The target was a luciferase-like monooxygenase from Nonomuraea.

Target sequence: MTERVKVGVVLPRPSDDPGEWLSDAVAFEAAGADALWVEHGAAPSLDPLTLTAALAALTYRSLLVVAVPEPSQPPVLATVERLSRGRLTLITGTTDVAGVGRWVSAAVPPGRAAWRETLRLAAERGDHGVLVPADPRLLDLLRNPDDPGGRHDLQLAQG

Starting minibinder: MSSRSPWVELLYLAMRRLRESARDADADNDHGRHDDDGDDDAEEDAEEALELLSELIDQLLSQ

All structures and binding outcomes here were computed, and none was measured.

A14M+L56F made the modelled interaction much weaker. The binder's Ala14 had rested against target Ala54, and its Leu56 against target Val76, but the variant had no reliable pose. Both swaps added bulk, so crowding was a plausible cause, though neither was tested alone.

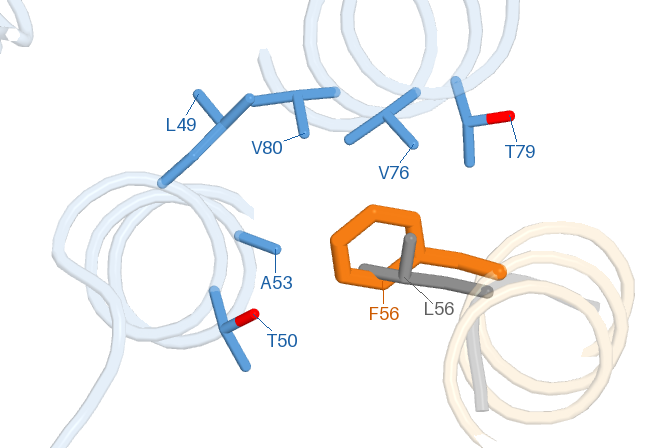
L56F near target Thr50, Ala53, Val76 and Thr79, with the old side chain gray, the new one orange and target residues blue. Dashes in these pictures mark polar contacts in a single prediction; the text follows the consensus of the predictions, so the two can differ.

R17L+L52Y was expected to reduce affinity. Binder Arg17 had hydrogen-bonded to the target's Ser23 and Gly19 backbone, whereas leucine offered only nonpolar contact with target Leu22 and Leu58. On the binder's second helix, Tyr52 kept target Arg82 and Leu83 but lost Thr79. Either loss could have mattered.

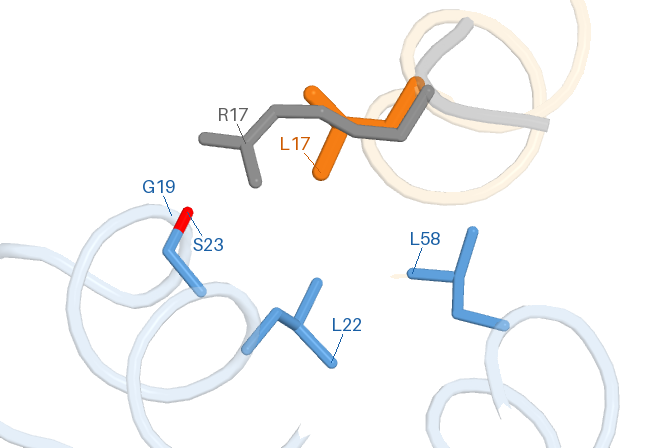
R17L beside target Gly19, Leu22, Ser23 and Leu58.

With L10S+L18Q, predicted binding fell sharply and the pose became uncertain. Binder Leu10 had sat among target Leu22, Leu51 and Ala54, while binder Leu18 only grazed the surface. Putting a small, polar serine in that hydrophobic patch seemed the likelier problem.

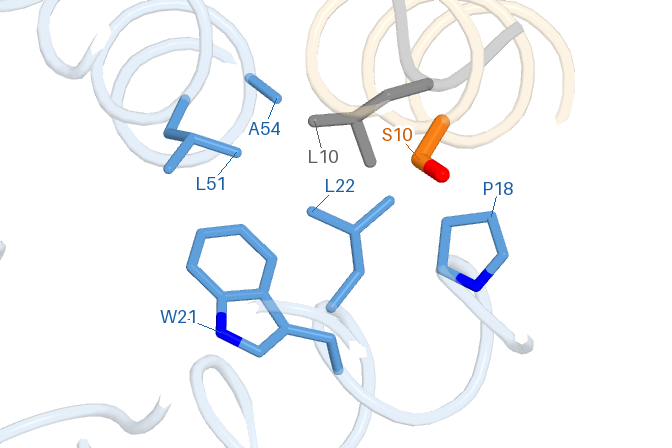
L10S laid onto the earlier pose, among target Leu22, Leu51 and Ala54.

L18T+A49K strengthened the modelled interaction and became the best design so far. Binder Thr18 remained as peripheral as the leucine. Binder Ala49 had scarcely reached target Leu83, but lysine lay against Ala57 and Leu83 and hydrogen-bonded to the Ala57 backbone. Its long carbon chain and terminal amine seemed suited to a nonpolar surface with an available carbonyl. Hydrogen bonds also appeared from binder Ser21 to target Tyr60 and from binder Gln59 to the target's Pro75 backbone, so the gain could not be assigned to lysine alone.

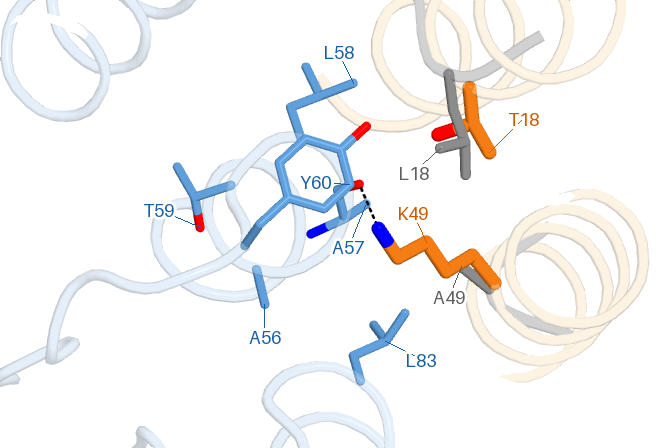
A49K and L18T near target Ala57, Leu58, Tyr60 and Leu83.

A14L+L53F, built on that design, was expected to reduce affinity greatly. Binder Ala14 had faced target Ala54, and binder Leu53 had touched target Ala57 and Leu83. No dependable pose emerged. Target alanines let a helix approach closely, which may have left little room for larger side chains.

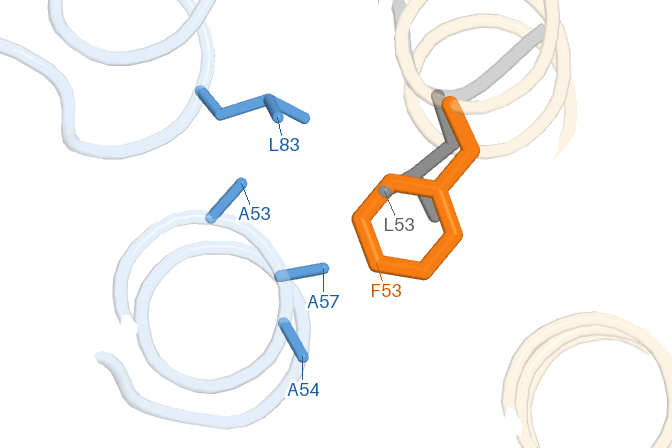
L53F beside target Ala53, Ala54, Ala57 and Leu83.

R17L+L52Y, repeated on the best design so far, again weakened the modelled interaction. Binder Leu17 lacked the arginine's hydrogen bonds and touched only target Leu58, while binder Tyr52 again missed target Thr79. A new contact between binder Leu13 and target Pro18 apparently did not compensate.

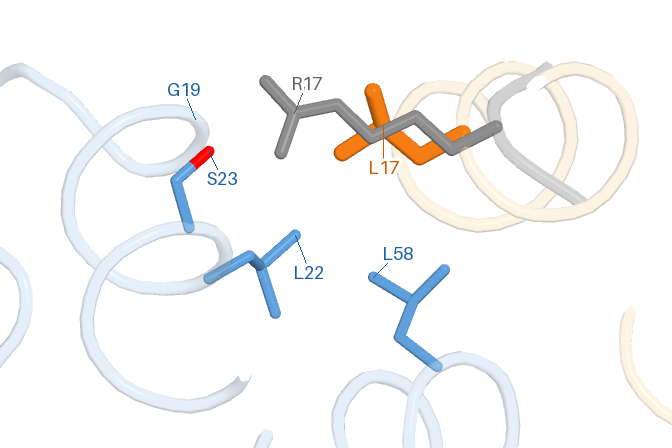
R17L with target Gly19, Leu22, Ser23 and Leu58.

Predicted affinity dropped with L56N+Q59L. Binder position 56 traded hydrophobic contact with target Val76 for a hydrogen bond to Thr79. Binder Leu59 stayed against target Pro75 and Val76 but lost the glutamine's hydrogen bonds. Among other shifts, binder Pro6 left target Leu46, binder Leu52 left target Thr79, and binder Lys49 came near the like charge of target Arg87. The new hydrogen bond may have been poor payment for the lost packing.

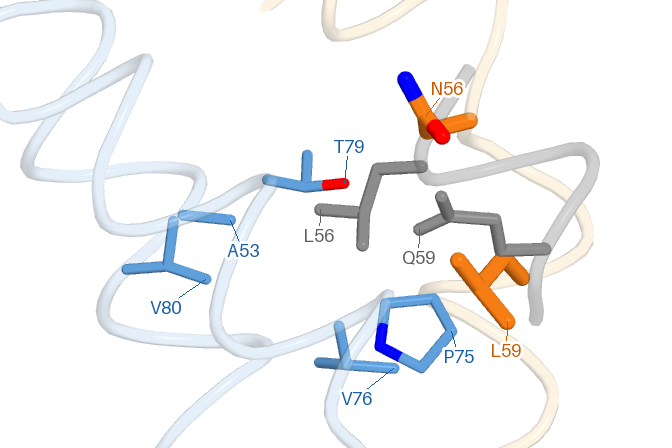
Q59L and L56N near target Pro75, Val76 and Thr79.

L10R+D45S left the modelled interaction far weaker, with no trustworthy pose. It put a charge where binder Leu10 had met hydrophobic target residues, and removed the acid through which binder Asp45 paired with target Arg85. Both were plausibly costly.

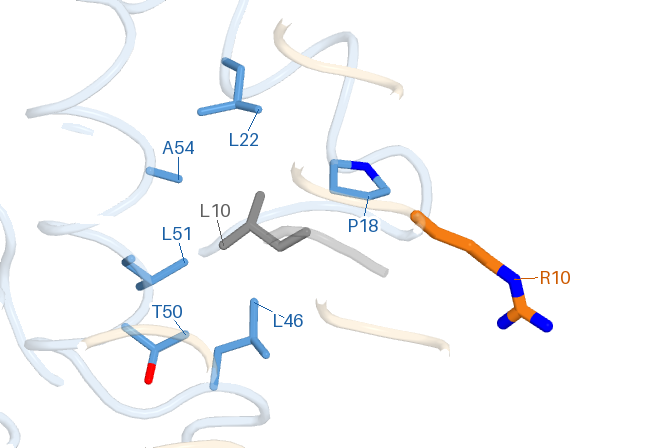
L10R laid onto the earlier pose, near target Leu22, Leu51 and Ala54.

A large loss of affinity was predicted for D45Q+L53E, which could not be placed with confidence. Neutral glutamine could not reproduce binder Asp45's salt bridge to target Arg85. Glutamate replaced the leucine facing target Ala57 and Leu83, where a carboxylate would probably shed water without finding a partner.

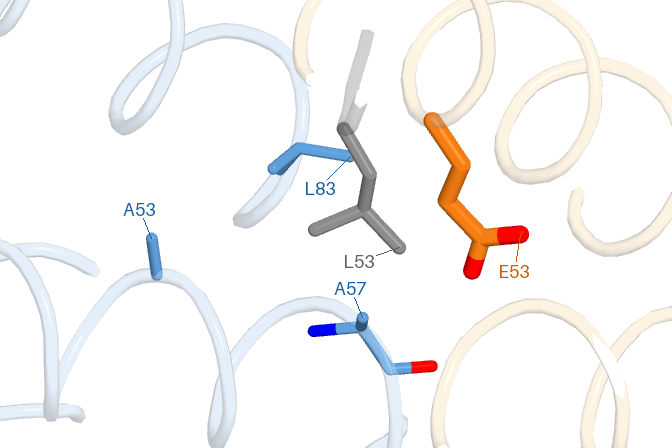
L53E beside target Ala53, Ala57 and Leu83.

P6K+L53F also made the modelled interaction much weaker. Binder Pro6 had contacted target Leu46, whereas lysine only brushed Ser15 and Asp16. Binder Phe53 added target Ala53 and Ala54 to its neighbours, and binder Leu56 reached target Thr79, but binder Ser21 lost its hydrogen bond to target Tyr60. The contacts did not explain so large a drop, although both variants carrying Phe53 had fared badly.

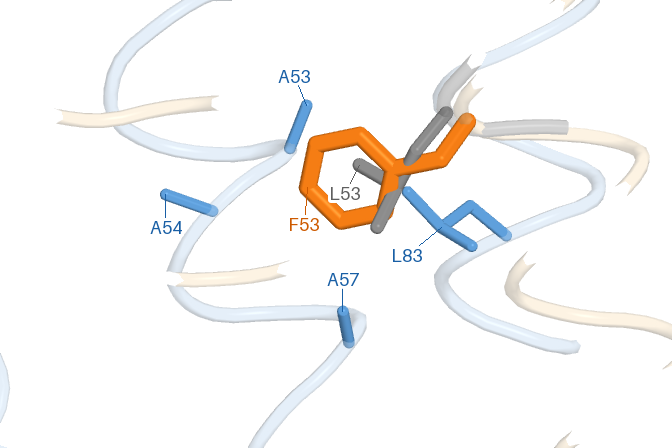
L53F against target Ala53, Ala54, Ala57 and Leu83.

W7L+Q59Y was expected to enhance affinity, and it took over as the best design so far. Binder Trp7 had been touching only target Thr50, while the smaller leucine reached Leu46, Thr50 and Leu51. Binder Tyr59 gave up the glutamine's hydrogen bonds but stayed against target Pro75 and Val76, a reasonable surface for a ring. Binder Leu10 gained target Pro18 and binder Leu56 gained target Thr79, though binder Leu53 lost target Leu83. Better hydrophobic fit was a likely explanation, with each swap's share unknown.

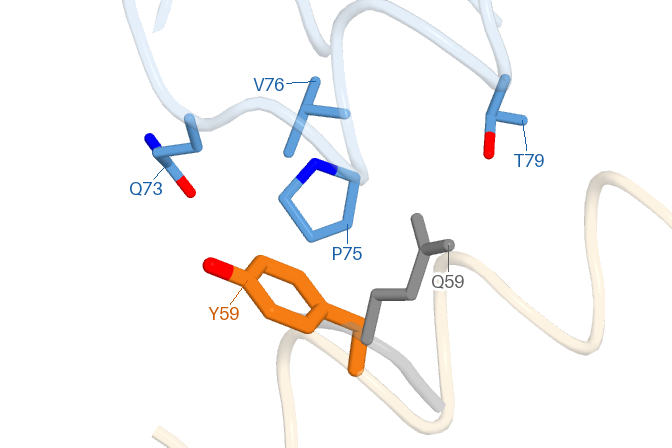
Q59Y near target Gln73, Pro75, Val76 and Thr79.

P6G+S21Y, made on this new design, left predicted affinity about the same. Glycine lost binder Pro6's contact with target Leu46, while binder Tyr21 settled against target Leu58 and Tyr60, where serine had by then made little contact. The effects may have cancelled, or both may have been small.

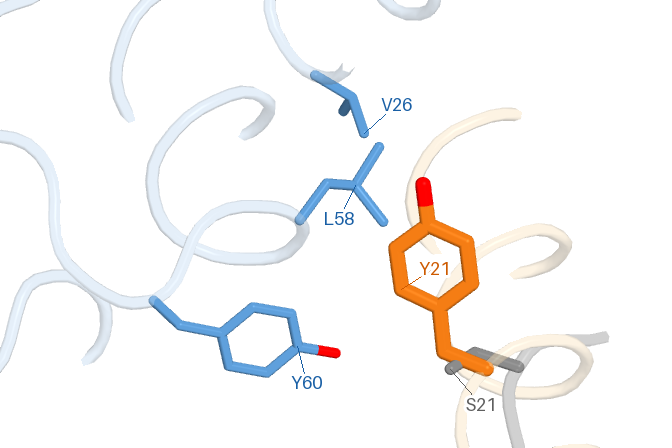
S21Y beside target Val26, Leu58 and Tyr60.

The modelled interaction weakened greatly with L10A+L13N. Binder Leu10 had contacted target Pro18, Trp21, Leu22, Leu51 and Ala54, of which alanine kept only Pro18. Binder Asn13 lost the leucine's hold on target Leu22. Binder Arg17 also lost its bond to the target's Gly19 backbone, and binder Tyr59 left target Val76, suggesting that stripping this hydrophobic cluster disturbed both helices.

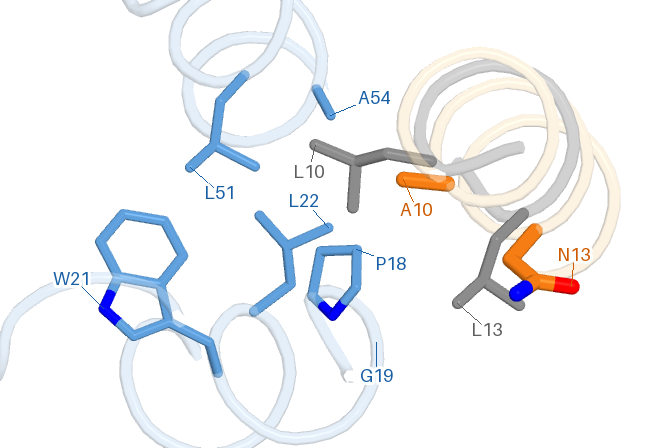
L10A and L13N near target Pro18, Trp21, Leu22, Leu51 and Ala54.

L10S+K49L was expected to lower affinity steeply and yielded no convincing pose. Serine again replaced the binder's well-surrounded Leu10, and leucine could not make binder Lys49's hydrogen bond to the target's Ala57 backbone. Since every small or charged replacement at position 10 had accompanied a large loss, this variant said little about position 49.

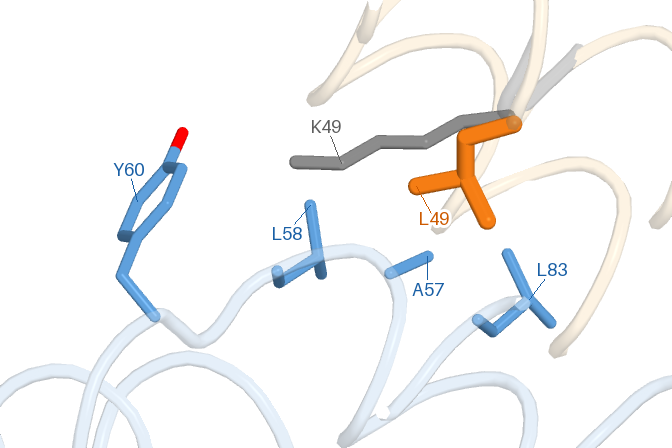
K49L laid onto the earlier pose, near target Ala57, Leu58, Tyr60 and Leu83.

R17H+K49E gave a far weaker modelled interaction. Binder His17 touched target Leu58 but lost the hydrogen bonds to Gly19 and Ser23, perhaps for lack of reach. Binder Glu49 kept its packing on target Ala57 and Leu83 and formed a salt bridge with Arg85, but lost the backbone hydrogen bond. The added charge pair did not appear to offset these losses.

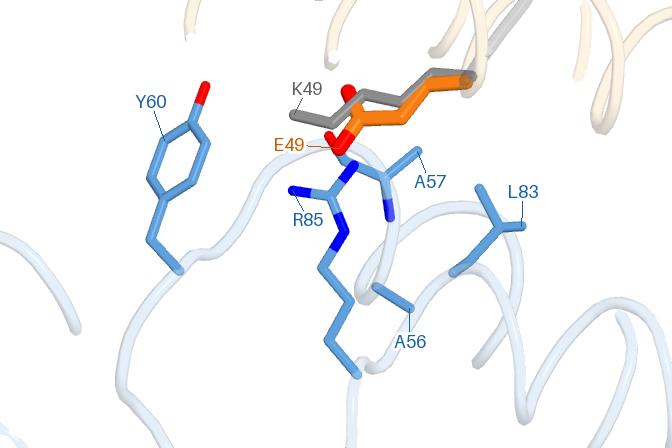
K49E near target Ala57, Leu83 and Arg85.

Predicted binding was essentially unchanged by S5E+L13I. Binder position 5, in a loop, had no lasting target contact as either residue. Binder Ile13 kept target Leu22 and added Pro18 and Gly19, and binder Ala14 reached target Leu58. The similar hydrophobic side chain seemed to be tolerated, without benefit from the extra contacts.

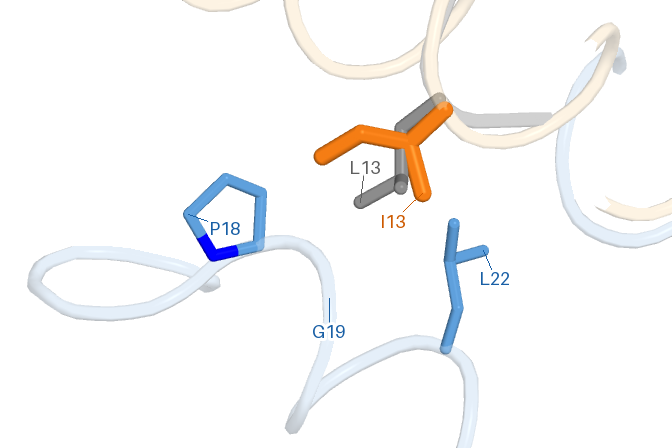
L13I beside target Pro18, Gly19 and Leu22.

L10I+S21Y made little difference to the modelled interaction. Binder Ile10 retained target Pro18 and Leu22 and added Pro14, but lost Trp21, Leu51 and Ala54, while binder Leu13 left target Leu22. Binder Tyr21 and Ala14 both gained target Leu58. Isoleucine may have preserved enough hydrophobic bulk, or those gains may have masked a cost.

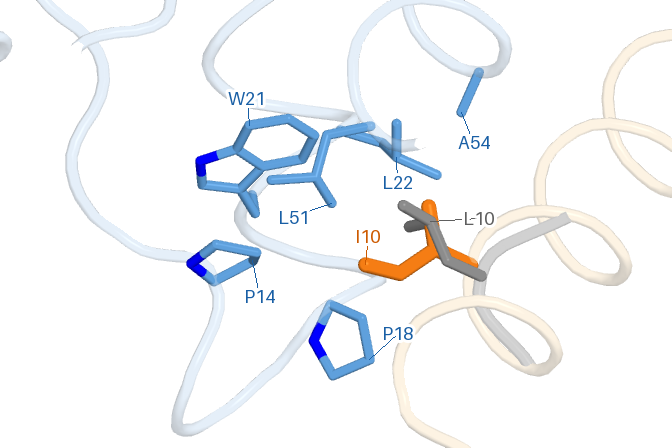
L10I among target Pro14, Pro18, Trp21, Leu22, Leu51 and Ala54.

The best design overall carried W7L+L18T+A49K+Q59Y. It had a confidently modelled interface and was predicted to bind far more strongly than the starting design.

Final sequence: MSSRSPLVELLYLAMRRTRESARDADADNDHGRHDDDGDDDAEEDAEEKLELLSELIDYLLSQ

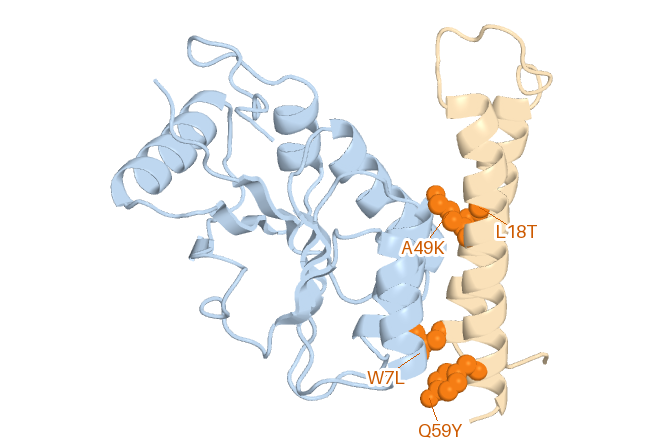
The final complex, with the target pale blue, the binder pale orange and side chains that differ from the start as orange spheres.

The predictions favored a binder with two helices laying medium-sized hydrophobic side chains on the target. On the first, binder position 10 appeared central, preferring leucine or isoleucine near target Pro18 and Leu22. Binder Leu7 covered target Leu46, Thr50 and Leu51, position 13 accepted leucine or isoleucine, and a small Ala14 faced target Ala54. On the second, binder Leu52, Leu53, Leu56 and Tyr59 covered target Ala57 and the stretch from Pro75 to Leu83.

The favored polar contacts came from binder Arg17 to target Gly19 and Ser23, from binder Lys49 to the target's Ala57 backbone, and from binder Asp45 and Glu48 to target Arg85, with Glu48 also reaching Arg82.

Because all swaps came in pairs, these preferences remained inferences. The predictions argued against small or charged residues at binder position 10, polar ones at 13, 53 or 56, added bulk at 14, 52, 53 or 56, and replacing Arg17, Asp45 or Lys49.